The target was large ribosomal subunit protein uL5 from Lactococcus lactis subsp. cremoris.

Target sequence: MTNRLKEKYTNEVVPALTEQFNYTSIMAVPKVDKIVINMGVGDAVNNSKNLDKAVAELALISGQKPLITKAKKSVAAFRLREGMPIGAKVTLRGERMFEFLDKLVTVSLPRVRDFHGVSNKAFDGRGNYTLGVKEQLIFPEINYDDVDKVRGMDIVIVTTANTDEESRELLAKLGMPFAK

Starting nanobody, numbered sequentially along the chain: EVQLVESGGGVVQPGRSLRLSCAASGFSFSAFSMHWVRQAPGKGLEWIGNIRVSGSTYYNPSLKSLVTISRDDSTNTLYLQMNSLRAEDTAIYYCARDKTPGLSSGVDIDDLDSWGKGTLVTVSS

Predicted complex (target, then binder):
Amino acid sequence: MTNRLKEKYTNEVVPALTEQFNYTSIMAVPKVDKIVINMGVGDAVNNSKNLDKAVAELALISGQKPLITKAKKSVAAFRLREGMPIGAKVTLRGERMFEFLDKLVTVSLPRVRDFHGVSNKAFDGRGNYTLGVKEQLIFPEINYDDVDKVRGMDIVIVTTANTDEESRELLAKLGMPFAK
Amino acid sequence: EVQLVESGGGVVQPGRSLRLSCAASGFSFSAFSMHWVRQAPGKGLEWIGNIRVSGSTYYNPSLKSLVTISRDDSTNTLYLQMNSLRAEDTAIYYCARDKTPGLSSGVDIDDLDSWGKGTLVTVSS
Repeated sequence: MTNRLKEKYTNEVVPALTEQFNYTSIMAVPKVDKIVINMGVGDAVNNSKNLDKAVAELALISGQKPLITKAKKSVAAFRLREGMPIGAKVTLRGERMFEFLDKLVTVSLPRVRDFHGVSNKAFDGRGNYTLGVKEQLIFPEINYDDVDKVRGMDIVIVTTANTDEESRELLAKLGMPFAK
Repeated sequence: EVQLVESGGGVVQPGRSLRLSCAASGFSFSAFSMHWVRQAPGKGLEWIGNIRVSGSTYYNPSLKSLVTISRDDSTNTLYLQMNSLRAEDTAIYYCARDKTPGLSSGVDIDDLDSWGKGTLVTVSS
């Protein structure tokens, strides 16, 4: 099944970016490569149920089984043990990526309290964008009756753009509601 | 060009509270996780905690009830609130930036790619 945003990218966004930036090849036109979603669980060692719920919520939100993120050995100076679970992450590509992006921009972000747009400056200098979500409840897959606690997540949109300006235009044309 | 400048340190009596600030410039502050780390005289580095882009925080278990980390992305400022200060809280306090998001998911000192010069806090009567 072809996602609405994937069709929009192919039919509308690629031509618009090509004209705006004068690309000479379709291979040069920036695209969304992957979306990485991280949910940190600061008390995972002492509360395995908290980690289990975070994993379950992330699986519902993303439609994909998360991987457990674990502390590295070098954290001994930080009083954390190697292999200690610290959160969950999922990497979305292809159709699942576009389905998530569409849901994020059309359903979830409008549910943010007092929403005025997302930062137009949260790029890393290499065309990748980071969005912090404070409450998982903005996602329709999360049933508020089942929520044990509010969990935030970091959503990183990785693009093939060479500059933040190109990436910003790519995401804006895909419907990202940047603040003015 | 990444710059992190801590402030708010000084001499403070035991039992008092203190708020440290870290002014960030030269990068897109809102796109990065930020950390506080301290070093007591003659000791190694001790991680205090971090705050993620989402605003979620994770603290060193030994300090969890004593500290609060916050951030203000509109002013590019990271904060550390410390309460009920004790003599053992005497240290140089550093703010540090984590790696580019999406490249690392762990709490790892090697992922802290930019550091401030630190601000000294002395807890003394």

All structures and outcomes here were predicted by computation, and none was measured in an assay.

In the first trial, with Thr100Ala + Val107Gly, the predicted affinity for the target fell. In CDR3, Val107 had rested against target Phe78 and Leu80, whereas glycine made only backbone hydrogen bonds, to target Ser74 and Ala77. The binder shifted, and its Trp47 and Ile109 lost their packing on Phe78. Position 100 had no steady contact, so lost hydrophobic packing was the likelier cause. The starting sequence remained the working design.

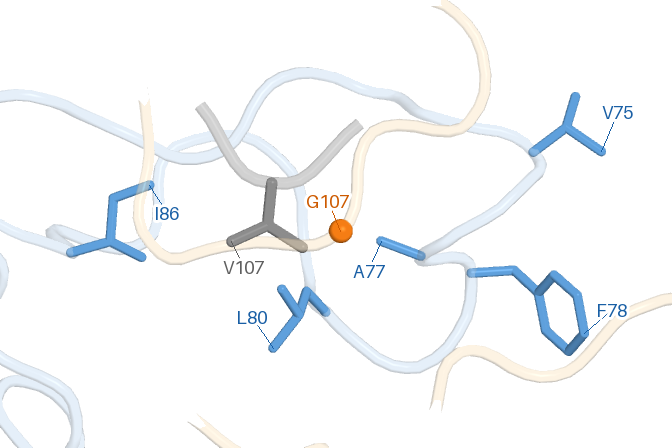
Val107Gly, with the old side chain in gray, the new residue in orange, and target Ala77, Phe78 and Leu80 in blue. In every panel, a dashed line is a polar contact in that particular model; only those that persist from model to model count as bonds in the text.

Arg52Tyr improved the predicted affinity and entered the working design. This CDR2 arginine had only grazed the target, while tyrosine lay against target Gly40 and Asp154, and the binder's Val53 also came to rest on Asp154. A flat ring probably suited the strand surface exposed at a glycine better than a flexible, charged chain did.

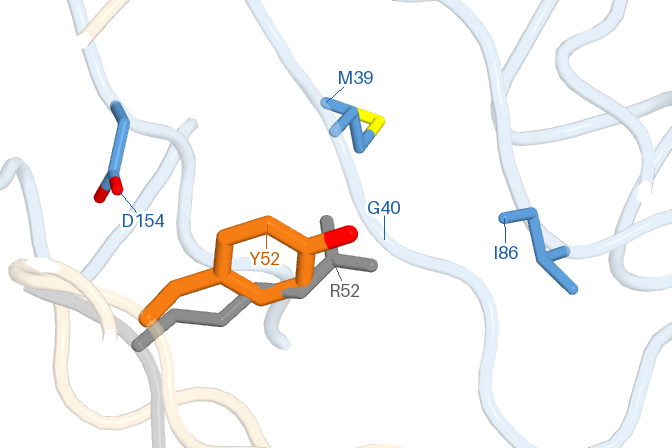
Arg52Tyr beside target Met39, Gly40, Ile86 and Asp154.

The Ser104Asp + Val107Phe variant, set against the working design, was predicted to be a stronger binder and was kept. Ser104 had scarcely reached target Lys89, while aspartate formed a salt bridge with target Lys72. Phenylalanine brought a larger hydrophobic surface to valine's partners, target Phe78, Leu80 and Ile86. Either replacement could have supplied the gain.

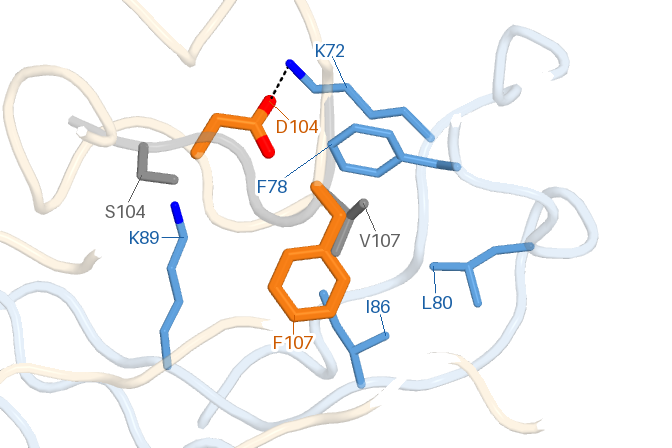
Ser104Asp + Val107Phe with target Lys72, Phe78, Leu80, Ile86 and Lys89.

With Ser54Gly, modelled binding suffered badly, and serine stayed. This CDR2 serine had nestled against target Gly132, Gly152 and Met153 and hydrogen-bonded to target Asp154 through both side chain and backbone. Glycine retained only the backbone bond, and binder Glu46 lost its salt bridge to target Arg79. Emptying this small niche probably loosened the loop.

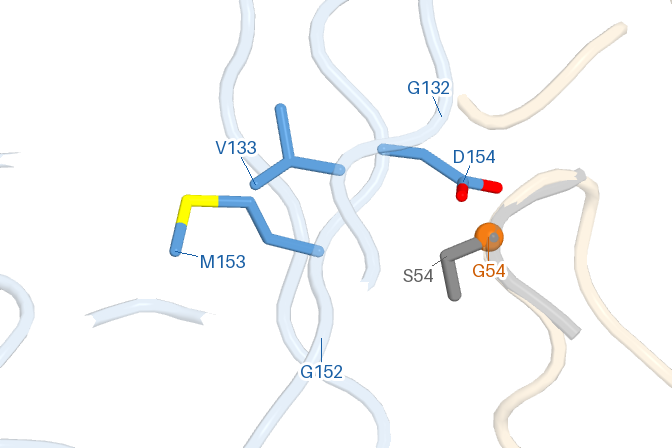
Ser54Gly among target Gly132, Gly152, Met153 and Asp154.

Once Ser30Leu + Asp110Val was made, the predicted interaction was slightly strengthened, and both replacements were carried forward. In CDR1, leucine packed against target Ala122, which serine had only brushed. Position 110 made no steady contact before or after. The added nonpolar contact was a plausible cause, although the trial did not isolate it.

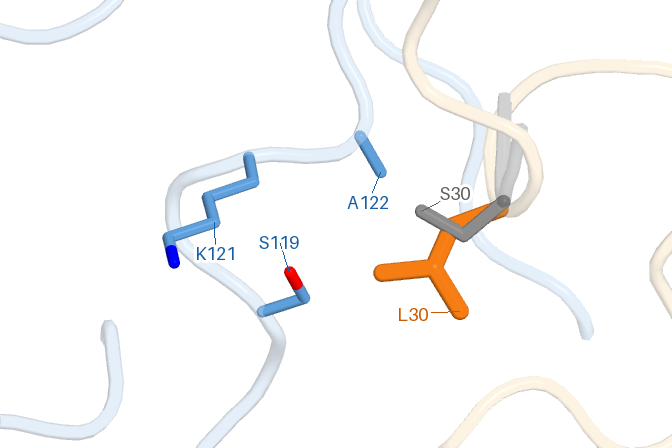
Ser30Leu near target Ser119, Lys121 and Ala122.

Computed affinity following Asp111Asn turned out slightly higher, and the replacement was kept. The CDR3 aspartate had marginal contact with target Lys72, and asparagine had no steady partner. Elsewhere, binder Tyr58 gained a hydrogen bond to the backbone of target Pro85 and binder Asp104 paired with Lys72, while binder Ser54 lost a hydrogen bond. The contacts at position 111 itself did not explain the gain.

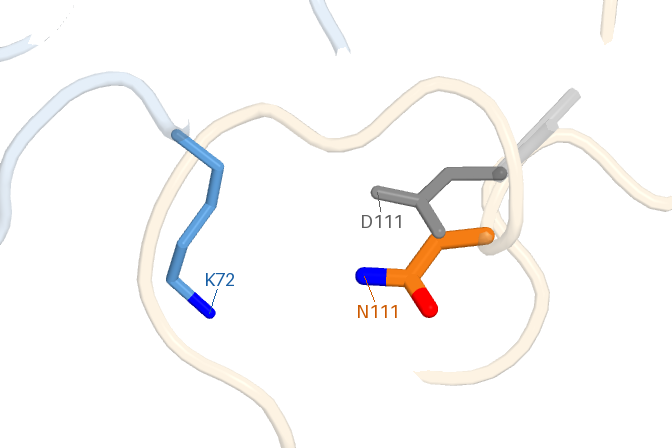
Asp111Asn with target Lys72.

With Tyr52His + Leu112Met, predicted affinity fell sharply, and neither was kept. Histidine gained a hydrogen bond to target Asp154 but gave up tyrosine's packing on target Gly40, and the binder's Val53 and Ser54 lost some packing too. Methionine touched target Phe78 as leucine had. The contacts pointed toward a poorer CDR2 fit around the smaller ring, without excluding an effect of methionine.

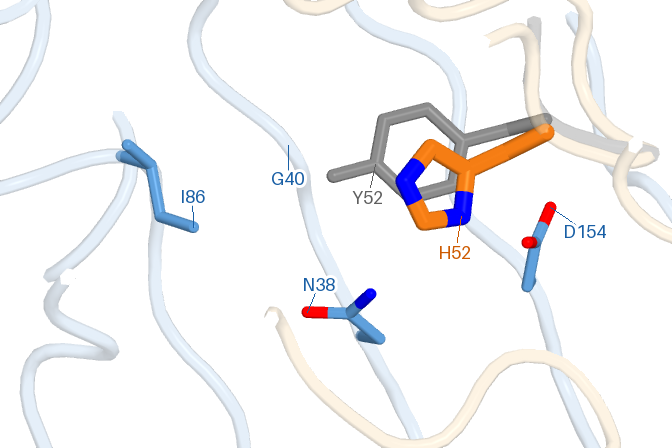
Tyr52His beside target Asn38, Gly40, Ile86 and Asp154.

Ser54Asp + Tyr58Val left predicted affinity about as it was, and the working design stood. Aspartate occupied serine's niche and added hydrogen bonds to target Lys134 and Met153, but placed its negative charge near target Asp154. Valine, also in CDR2, kept tyrosine's packing on target Gly42 and Ile86 while losing Val41 and the bond to Pro85. Gains and losses may have cancelled.

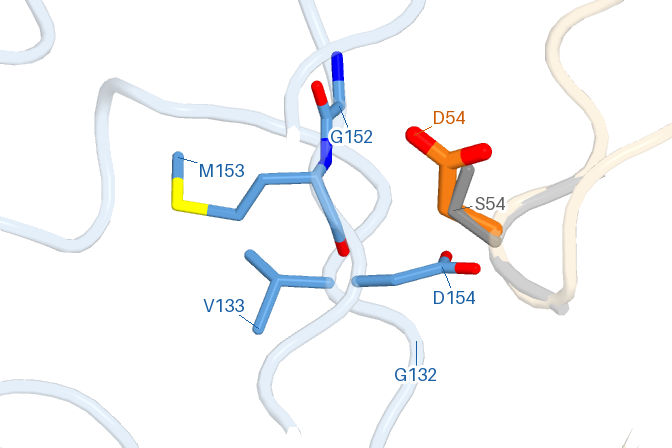
Ser54Asp among target Gly132, Gly152, Met153 and Asp154.

The Ser54Leu variant was predicted to be a far weaker binder than the working design and was dropped. It could not be placed on the target with confidence, so its contacts were unknown. The niche formed by target Gly132, Gly152 and Met153 had accepted serine and aspartate, and was probably too tight for a bulkier, nonpolar side chain.

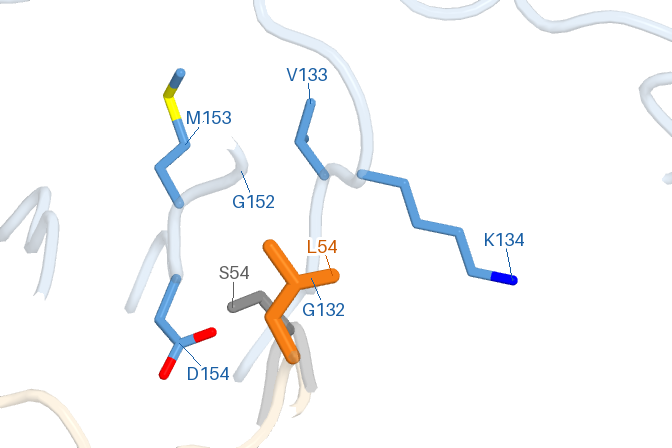
Ser54Leu with target Gly132, Lys134, Gly152, Met153 and Asp154.

As for Ile109Val, modelled binding was essentially unaffected, and isoleucine stayed. Both side chains sat against target Ser74 and Phe78, suggesting that isoleucine's extra methyl group added little where CDR3 met this helix.

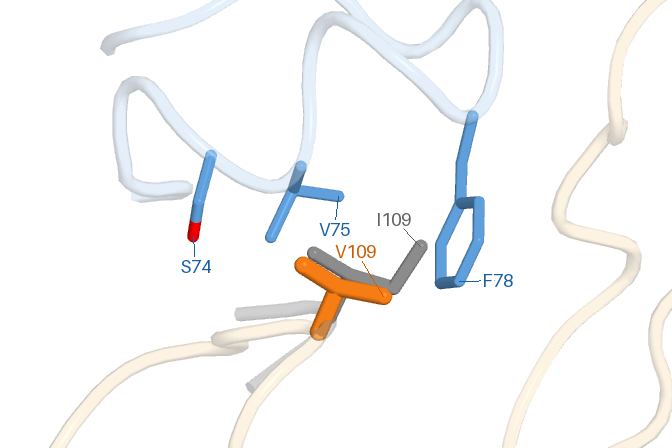
Ile109Val against target Ser74, Val75 and Phe78.

Once Phe32Glu + Tyr58Ala was made, the predicted interaction was severely undermined, and the pair was discarded. In CDR1, Phe32 had leaned on target Asp124, whereas glutamate, carrying the same charge as that residue, hardly reached it. Alanine lost tyrosine's contacts with target Val41, Pro85 and Ile86 and only skimmed Gly42, giving up even the packing that valine had kept. Either loss could have dominated.

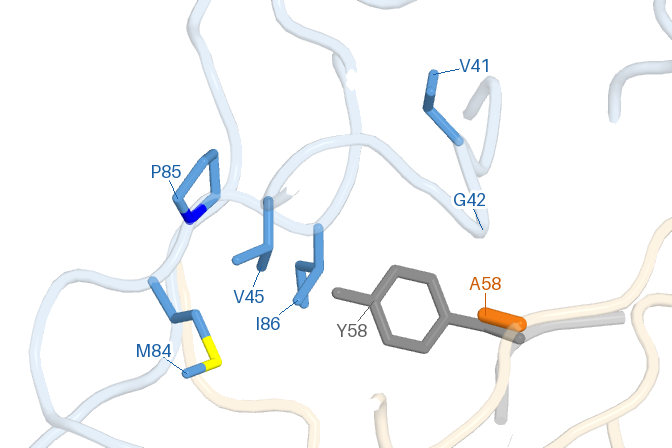
Tyr58Ala near target Val41, Gly42, Pro85 and Ile86.

Computed affinity following Asp104Ser + Ile109Leu turned out about the same, and neither was adopted. Serine lost the salt bridge to target Lys72, but binder Ser105 gained a hydrogen bond to that lysine, perhaps compensating. Leucine traded target Ser74 for Ala77 while staying on Phe78, consistent with a position that accepted several aliphatic shapes.

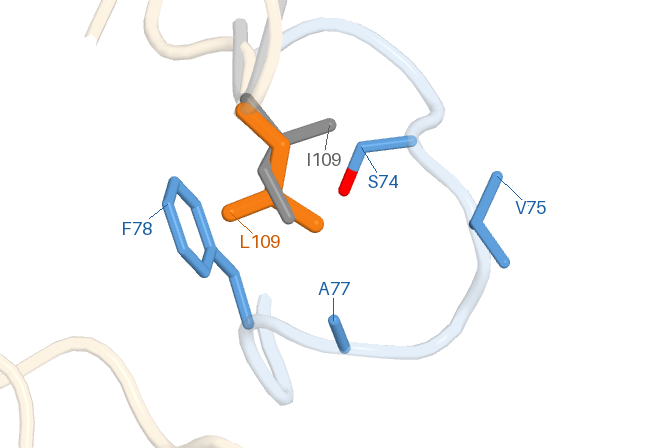
Ile109Leu against target Ser74, Ala77 and Phe78.

With Phe107Leu, predicted affinity stayed roughly where it was, and phenylalanine was retained. Leucine preserved the backbone hydrogen bond with target Lys72 and touched target Val75 in place of Leu80 and Ile86. This patch appeared to need hydrophobic contact more than an aromatic ring.

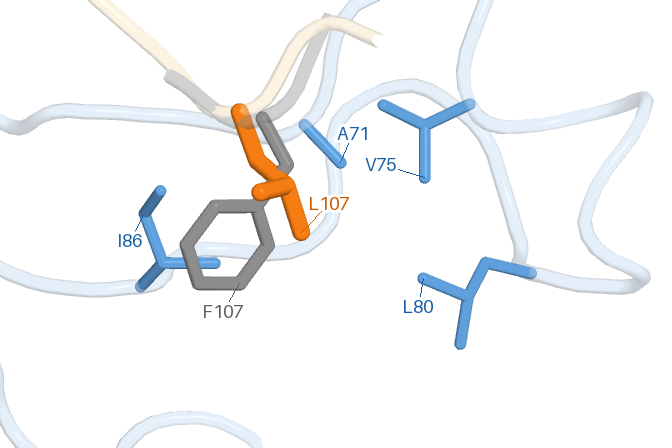
Phe107Leu among target Ala71, Val75, Leu80 and Ile86.

Ser105Tyr weakened the predicted affinity and was set aside. This CDR3 serine had touched target Lys89 and bonded through its backbone to target Lys72. Tyrosine kept those contacts, added hydrogen bonds to target Thr69 and Lys70, and reached target Ile86. However, binder Tyr58 lost target Val41 and Pro85, and binder Glu46 lost its salt bridge to target Arg79. Accommodating the ring may have cost more elsewhere than it gained locally.

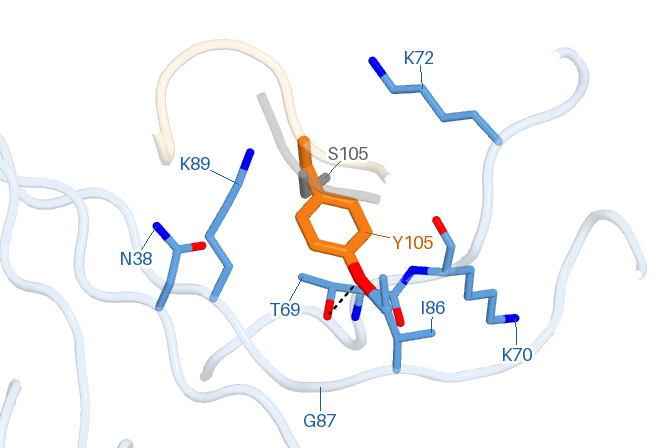
Ser105Tyr with target Thr69, Lys70, Lys72, Ile86 and Lys89.

The Ser105Asp + Leu112Trp variant was predicted to be a slightly stronger binder and became the working design. Aspartate turned serine's contact with target Lys89 into a salt bridge, and its backbone bonded to target Lys70 instead of Lys72. Binder Asp104 meanwhile lost its salt bridge to Lys72. Tryptophan, like leucine, lay on target Phe78. Charge pairing, the broader ring, or both could have helped.

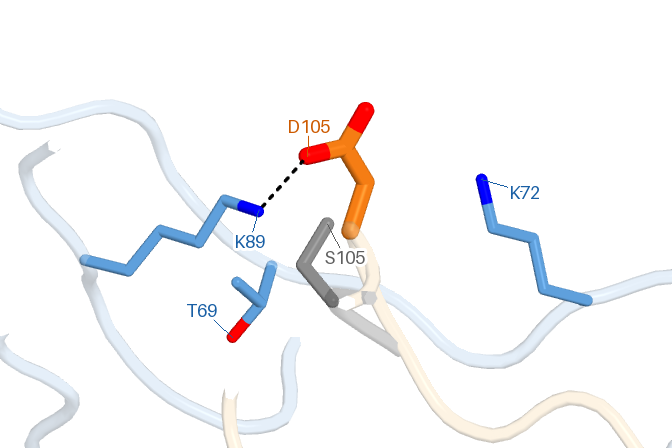
Ser105Asp near target Thr69, Lys72 and Lys89.

With Asp104Ser alone, modelled binding was little affected, and aspartate stayed. Both residues hydrogen-bonded to target Lys89 through the backbone. With binder Asp105 already paired to that lysine, the charge at position 104 appeared dispensable.

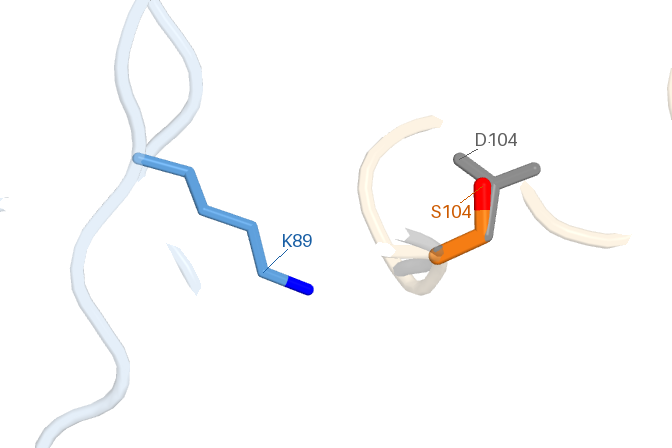
Asp104Ser beside target Lys89.

The best design carried Ser30Leu + Arg52Tyr + Ser104Asp + Ser105Asp + Val107Phe + Asp110Val + Asp111Asn + Leu112Trp. It was predicted to bind far better than the starting nanobody, with a confidently modelled interface.

Final sequence: EVQLVESGGGVVQPGRSLRLSCAASGFSFLAFSMHWVRQAPGKGLEWIGNIYVSGSTYYNPSLKSLVTISRDDSTNTLYLQMNSLRAEDTAIYYCARDKTPGLDDGFDIVNWDSWGKGTLVTVSS

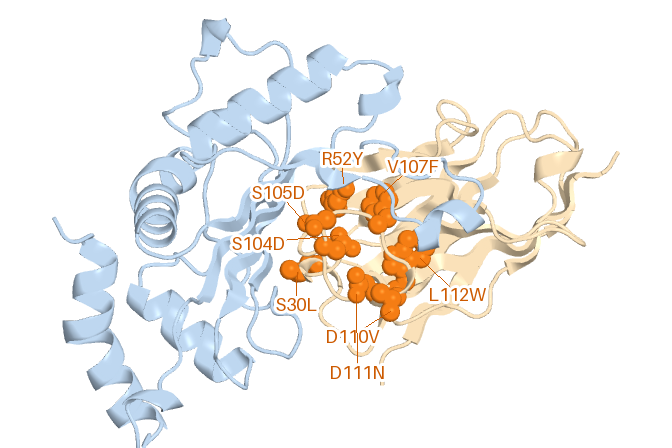
The final complex, with the target in pale blue, the binder in pale orange and the side chains that differ from the start as orange spheres.

Overall, the predictions favored a close CDR2 fit against the target's strands: tyrosine at binder position 52 over target Gly40 and Asp154, a small polar side chain at 54, and enough bulk at 58 to reach target Gly42 and Ile86. They also favored hydrophobic residues at binder positions 107, 109 and 112 around target Val75, Phe78 and Ile86, with latitude in shape at 107 and 109. The binder's framework residues Val37, Leu45, Trp47 and Trp115 also surrounded Phe78, but were never varied. Leucine at binder position 30 near target Ala122 and aspartate at 105 facing target Lys89 accompanied slight gains, each in a paired trial.

The clearest binder replacements to avoid were glycine or leucine at 54 and tyrosine at 105, each of which lowered predicted affinity on its own. Histidine at 52, glutamate at 32, alanine at 58 and glycine at 107 were also disfavored, though each was tried only alongside another replacement.